# Mutating an antibody against a MoaD/ThiS family protein

A lysine in a surface loop offers a binder a positive charge, a greasy stalk and an accessible backbone. It belongs to our target, a MoaD/ThiS family protein from Nitrososphaerota, and the binder is an antibody Fv.

Target: MITLKLLGSIKKYCGKESIIVHEKEIMISSIFSILYQNMSNSKHIDTENLLILINGVDLSISGNGKKIKSGDIVTIANLVHGG

Starting Fv: VH: DVQLQESGPSLVKPSQTLSLTCSVTGDRNIFNFRSWIRKFPGNRLEYMGYVLSAGDTDYNPSLKSRISITRDTSKNQYYLDLNSVTTEDTATYYCANWFLSYWGQGTLVTVSA VL: DIVLTQSPATLSVTPGNSVSLSCRASQSVKVPLHWYQQKSHESPRLLIKYSSYLNSGIPSRFSGSGSGTDFTLSINSVETEDFGMYFCQQDYSDHDTFGGGTKLEIK

None of these antibodies has been made or tested; all structures and outcomes are computed. HC and LC mark the antibody's heavy and light chains, each numbered sequentially, and unprefixed residues are the target's. Each variant is compared with the parent, the best design so far.

## Variant 1

Q: Which binds more strongly, LC Y50W/Y92F or the parent?

A: They look equivalent in prediction, so the parent stays. LC Trp50 covers Phe32, Ser33 and Tyr36 as the tyrosine does, reaches Thr47 and hydrogen-bonds to Ser29, while LC Asp91 loses its backbone bond there. LC position 92 remains peripheral. Either large ring seems to suit this helix.

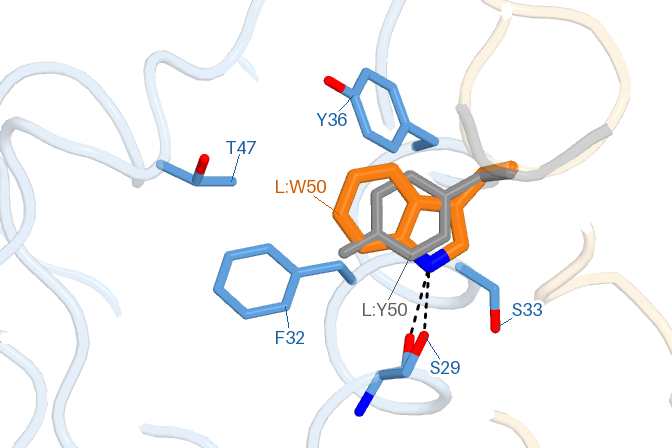
LC Y50W beside Ser29, Phe32, Ser33 and Tyr36, with the old side chain gray, the new orange and target residues blue. The close-ups each come from a single predicted structure, whose polar contacts are dashed; the description keeps to bonds found in a majority of the models.

## Variant 2

Q: Tighter or looser binding after HC D56T with LC Y50R?

A: Much looser, by prediction. HC Asp56 only grazes Gly63, whereas LC Tyr50 lies against the helix. Trading that ring for a flexible charge is a plausible cause, but the variant has no reliable pose to inspect.

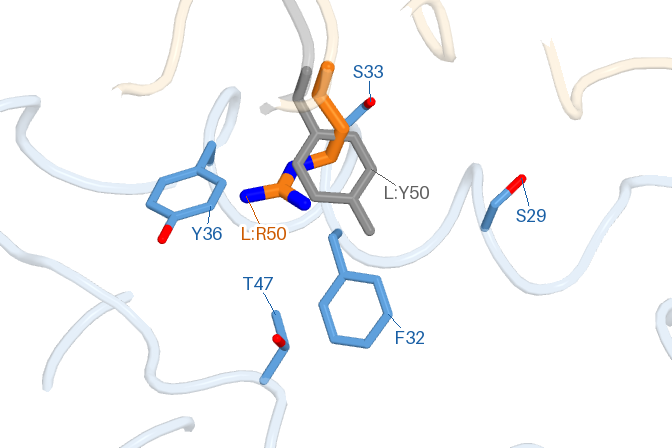
LC Y50R with Ser29, Phe32, Ser33 and Tyr36.

## Variant 3

Q: Does HC F99Q compromise recognition of the target?

A: No, predicted recognition improves, and this becomes the parent. In CDR-H3, HC Phe99 rests against Phe32 and Thr47. Glutamine keeps the Thr47 contact and hydrogen-bonds to its side chain and backbone. Satisfying these polar groups apparently outweighs a few contacts lost nearby.

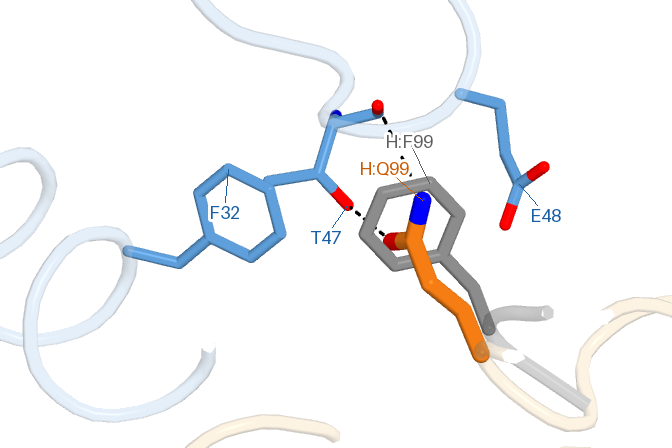
HC F99Q with Phe32, Thr47 and Glu48.

## Variant 4

Q: Should I worry that HC L52H/N97H might wreck binding?

A: Yes, binding is predicted to worsen greatly. In the parent, HC Leu52 lies against Gly63 and Gly65, and HC Asn97 hydrogen-bonds to Glu48. Either spot might accommodate a rigid ring poorly, though no dependable pose emerges.

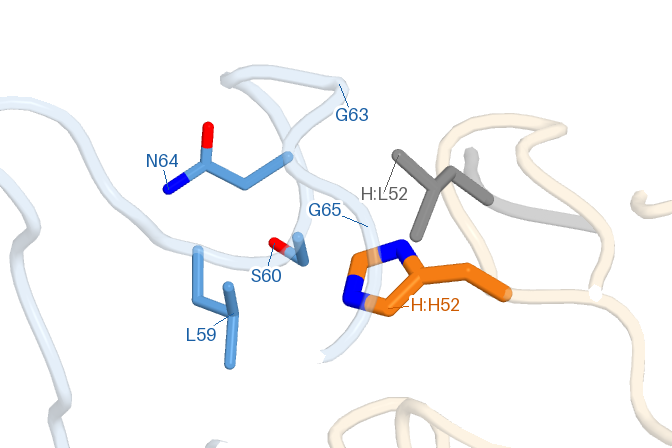
HC L52H with Ser60, Gly63 and Gly65.

## Variant 5

Q: What's the verdict on HC F31R/S101T?

A: Favourable: modelled binding improves, and both mutations are carried forward. In CDR-H1, HC Phe31 leans on Ile52, while arginine donates a hydrogen bond to the Leu50 backbone. HC Thr101 preserves serine's bond to Glu48. HC Trp98 gains contacts with Leu59 and the Lys66 backbone, although LC Asp96 loses its Lys66 salt bridge. The credit cannot be divided between the mutations.

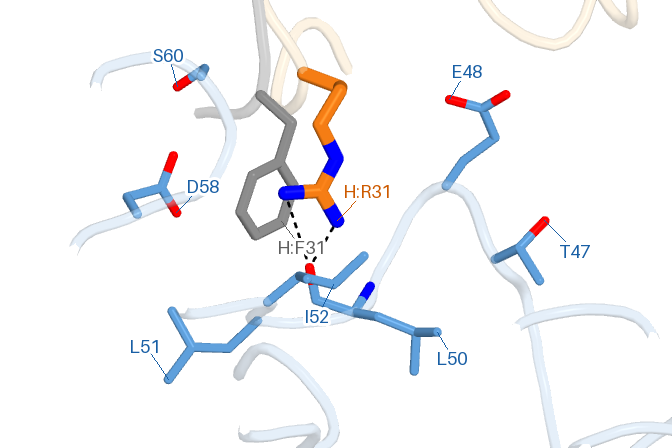
HC F31R with Leu50, Ile52 and Asp58.

## Variant 6

Q: What is the expected effect of HC A54P with LC Y53W?

A: They are expected to diminish binding sharply. HC Ala54 skims Ser60 and Ile61, while LC Tyr53 touches Tyr36 and Ser42 and bonds to the Tyr36 backbone. Proline could distort CDR-H2 and tryptophan lacks the hydroxyl, but the pose is too uncertain to test either idea.

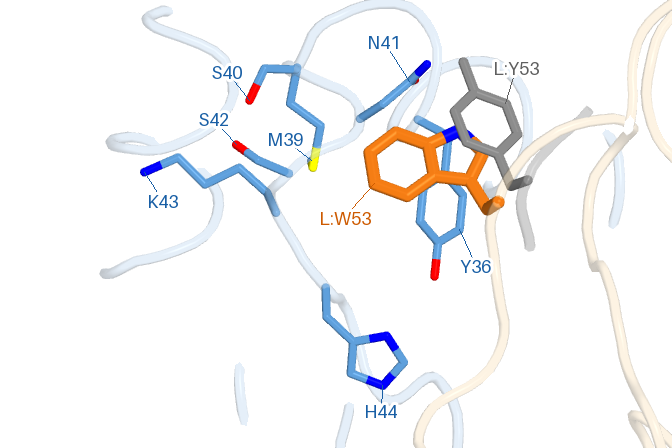
LC Y53W with Tyr36, Asn41 and Ser42.

## Variant 7

Q: How does HC Y102N with LC D91S rank against the parent?

A: The parent is predicted to bind more strongly. HC Tyr102 rests on Glu48, whereas asparagine makes no lasting contact. LC Ser91 keeps the backbone bond to Ser29 and swaps packing for another hydrogen bond. Smaller side chains may leave too little surface in contact.

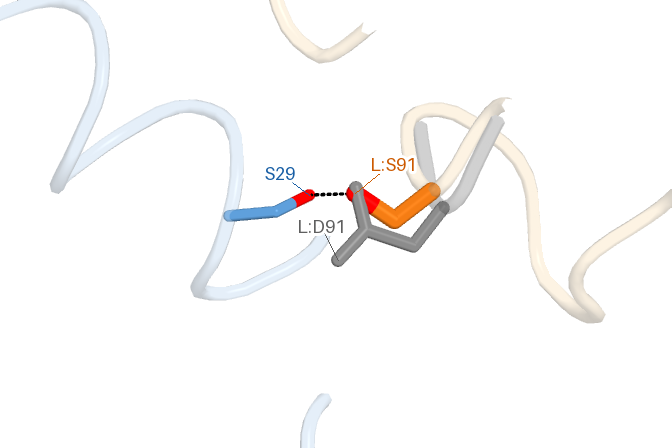
LC D91S with Ser29.

## Variant 8

Q: Is binding tighter or looser with HC R31K and LC K30T?

A: Far looser in the model. HC Lys31 pairs with Asp58 but drops arginine's bond to the Leu50 backbone, and LC Thr30 forfeits a salt bridge to Glu23. HC Phe33 and HC Trp98 also lose contacts with Lys66. New salt bridges, including one from LC Asp96 to Lys66, apparently cannot compensate.

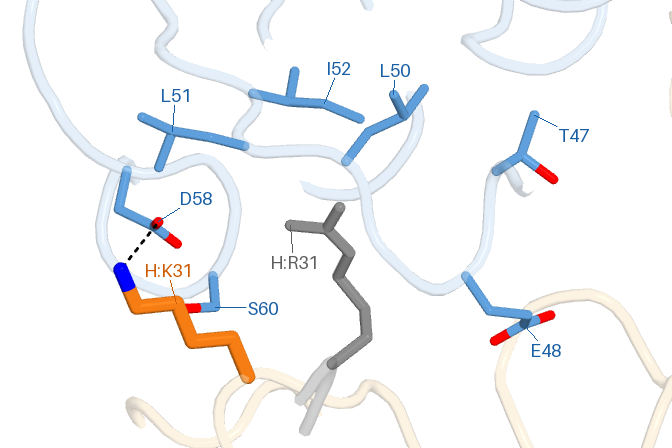
HC R31K with Leu50, Ile52 and Asp58.

## Variant 9

Q: Does HC Y50Q with LC Y53M compromise recognition?

A: Yes, severely, according to the prediction. HC Gln50 still touches Lys66 and LC Met53 still touches Tyr36, but both tyrosines' hydrogen bonds to those residues' backbones vanish. LC Lys49 also loses its bond to Tyr36. Packing alone seems a poor substitute for a ring that positions a hydroxyl.

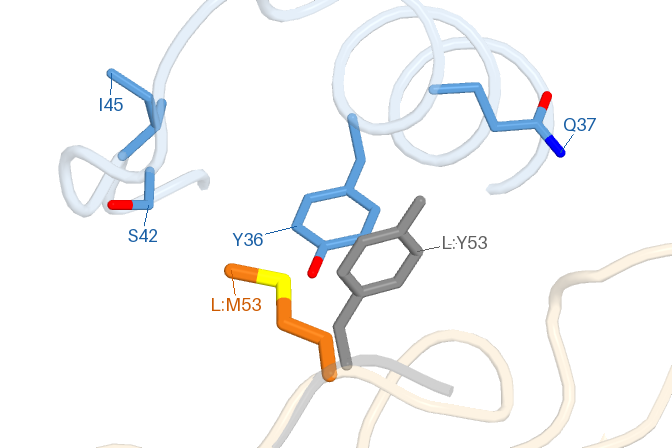
LC Y53M with Tyr36 and Ser42.

## Variant 10

Q: I'm worried about HC S53H with LC Y53R. Should I be?

A: Yes, binding is predicted to weaken. HC position 53 hardly meets the target either way. LC Arg53 exchanges the Tyr36 backbone bond for bonds to Ser40, Asn41 and Lys43. Meanwhile CDR-H3 loses bonds to Thr47, Glu48 and Lys66, suggesting that gains at the rim come at the centre's expense.

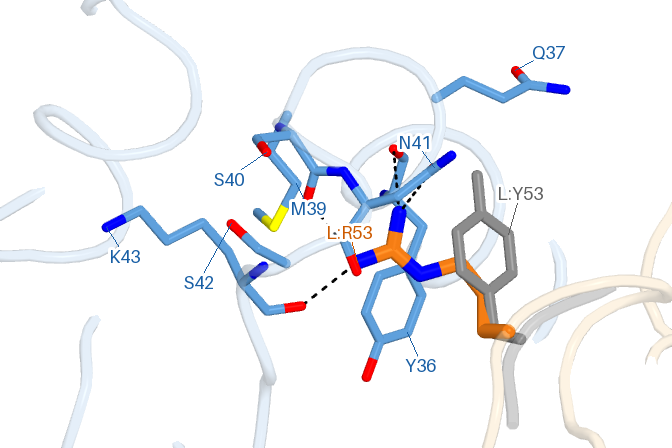
LC Y53R with Tyr36, Ser40, Asn41 and Lys43.

## Variant 11

Q: What's the verdict on HC I30S?

A: Neutral: predicted binding is essentially unchanged, and the parent stays. HC Ile30 touches Leu79, while serine has no steady partner. That hydrophobic contact appears dispensable.

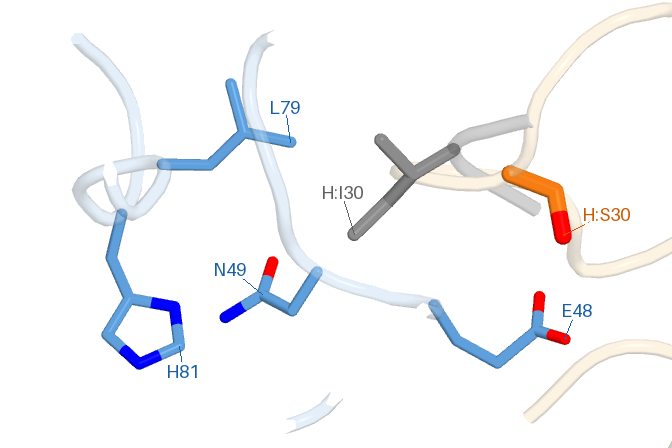
HC I30S with Leu79.

## Variant 12

Q: For my report, what should I expect from HC F33L/Y50R?

A: Expect much weaker binding. HC Phe33 spans Leu59, Ser60, Gly65 and Lys66, and HC Tyr50 also holds Lys66. The variant removes both rings and puts a positive charge near that lysine. Either could hurt, though no trustworthy pose shows how.

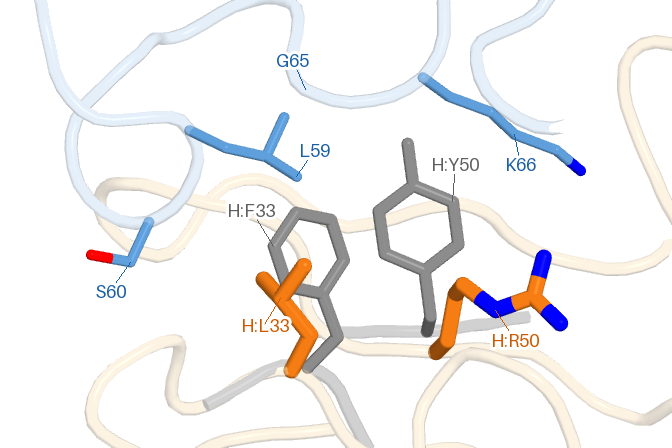
HC F33L/Y50R with Leu59, Ser60, Gly65 and Lys66.

## Variant 13

Q: Which ranks higher, HC I30R/R31T or the parent?

A: The parent has the stronger predicted binding. HC Arg30 loses Leu79, and HC Thr31 bonds to Asp58 and Ser60 instead of Leu50. Other HC residues gather around Glu48, but HC Gln99 loses its bonds to Glu48 and the Thr47 backbone. Since Leu79 proved dispensable in variant 11, losing HC Arg31 is a reasonable suspect, although the new arginine could also interfere.

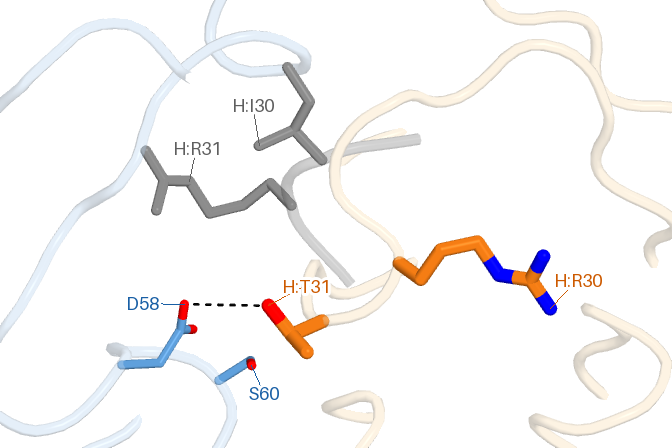
HC I30R/R31T with Asp58 and Ser60, the old binder laid onto the new pose.

## Variant 14

Q: Tighter or looser after HC A54G with LC D96G?

A: Predicted binding is much looser. Both original side chains make only glancing contact, and HC Gly54 even adds a backbone bond to Ser60. However, HC Phe33 and HC Tyr50 stop packing against Lys66, which gains a salt bridge with HC Asp58. The glycines may loosen the loops that position those rings.

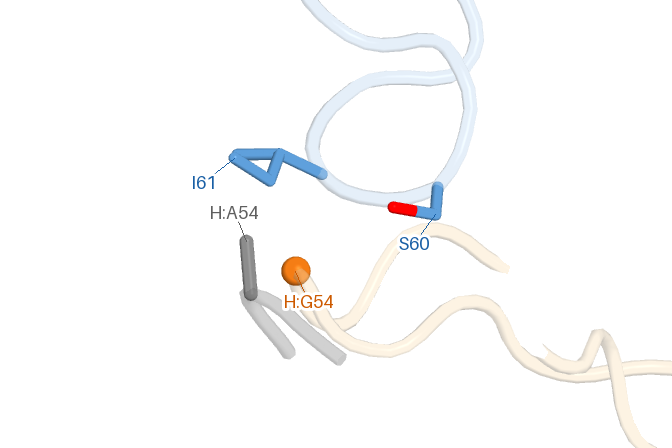
HC A54G with Ser60 and Ile61.

## Variant 15

Q: Is recognition compromised by HC L52V with LC D94E?

A: No, it is predicted to improve, making this the new parent. HC position 52 stays marginal. In CDR-L3, LC Glu94 retains aspartate's salt bridge to Lys67 and adds packing against Met27, despite lying near the like-charged Glu25. The extra reach may help, but neither mutation is tried alone.

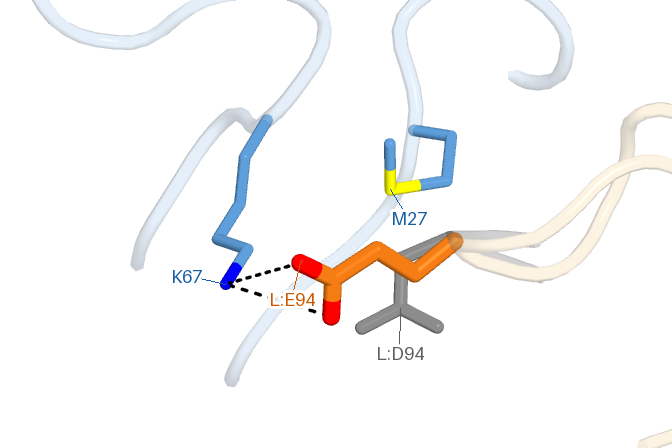
LC D94E with Met27 and Lys67.

## Variant 16

Q: Might LC S93T wreck binding?

A: No, it seems to leave predicted binding alone, and the parent stays. Serine and threonine both just brush Met27, so the added methyl has little to act on.

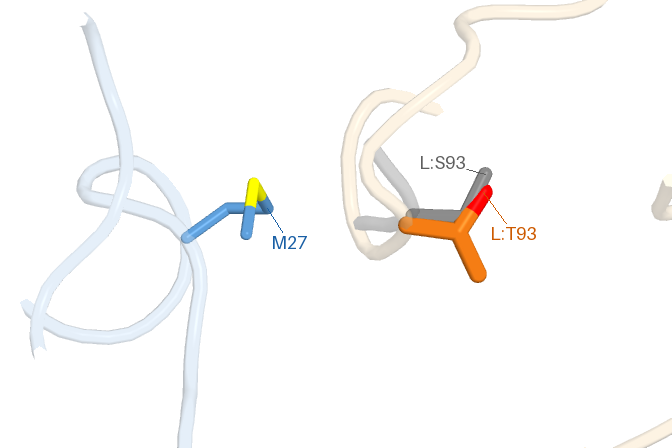
LC S93T with Met27.

## Variant 17

Q: And the verdict on HC V52D with LC P32N?

A: Strongly unfavourable for predicted binding. HC Asp52 gains a bond to the Gly65 backbone, and LC Asn32 replaces proline's packing on Ser29 and Ser33 with bonds to both and to Ser30. Yet HC Arg31 loses a salt bridge it makes to Asp58 in this parent. The new bonds may not repay the loss of proline's rigidity or the cost of stripping water from polar groups.

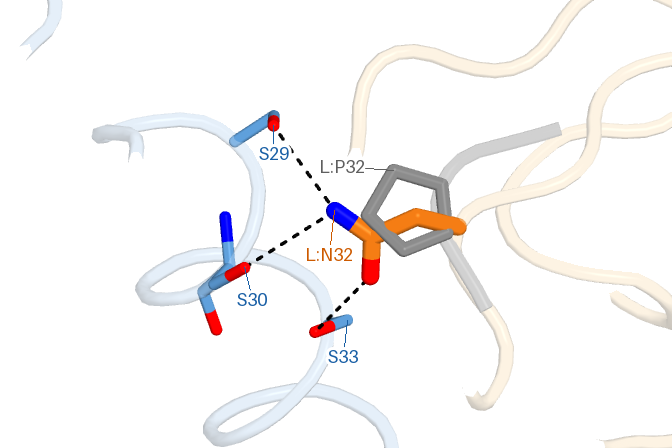
LC P32N with Ser29, Ser30 and Ser33.

## What the target wants

The best design is variant 15, carrying HC F31R/L52V/F99Q/S101T and LC D94E. Its modelled interface is confident, and it is predicted to bind far better than the starting Fv.

Final Fv: VH: DVQLQESGPSLVKPSQTLSLTCSVTGDRNIRNFRSWIRKFPGNRLEYMGYVVSAGDTDYNPSLKSRISITRDTSKNQYYLDLNSVTTEDTATYYCANWQLTYWGQGTLVTVSA VL: DIVLTQSPATLSVTPGNSVSLSCRASQSVKVPLHWYQQKSHESPRLLIKYSSYLNSGIPSRFSGSGSGTDFTLSINSVETEDFGMYFCQQDYSEHDTFGGGTKLEIK

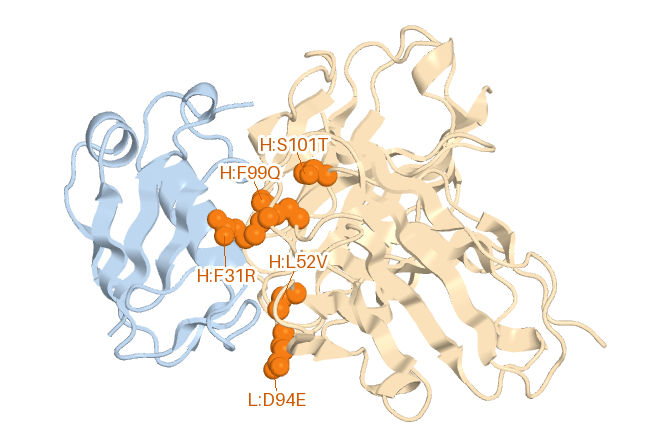
The final complex, target pale blue and binder pale orange, with side chains that differ from the start as orange spheres.

The predictions favor aromatic cover in two regions. HC Phe33, HC Tyr50 and HC Trp98 surround Lys66, with the tryptophan also reaching Ile28, Phe32, Ile52 and Leu59. On the helix, LC position 50 suits tyrosine or tryptophan, flanked by LC Pro32 and by LC Tyr53, which bonds to the Tyr36 backbone.

Around Thr47 and Glu48, they favor neutral hydrogen-bonding side chains: HC Asn97, HC Thr101 and especially HC Gln99, the only gain traced to a single mutation. Long charged side chains complete the interface, with HC Arg31 reaching Leu50 and Asp58, LC Lys30 meeting Glu23, and LC Glu94 meeting Lys67. HC position 30 tolerates serine, and LC position 93 threonine.

The predictions discourage replacing the interface rings with non-aromatic side chains, HC Phe99 excepted, as well as introducing glycine or proline into these loops, or adding hydrogen bonds at the cost of established contacts. These warnings all come from paired mutations, so the blame on any one residue remains an inference.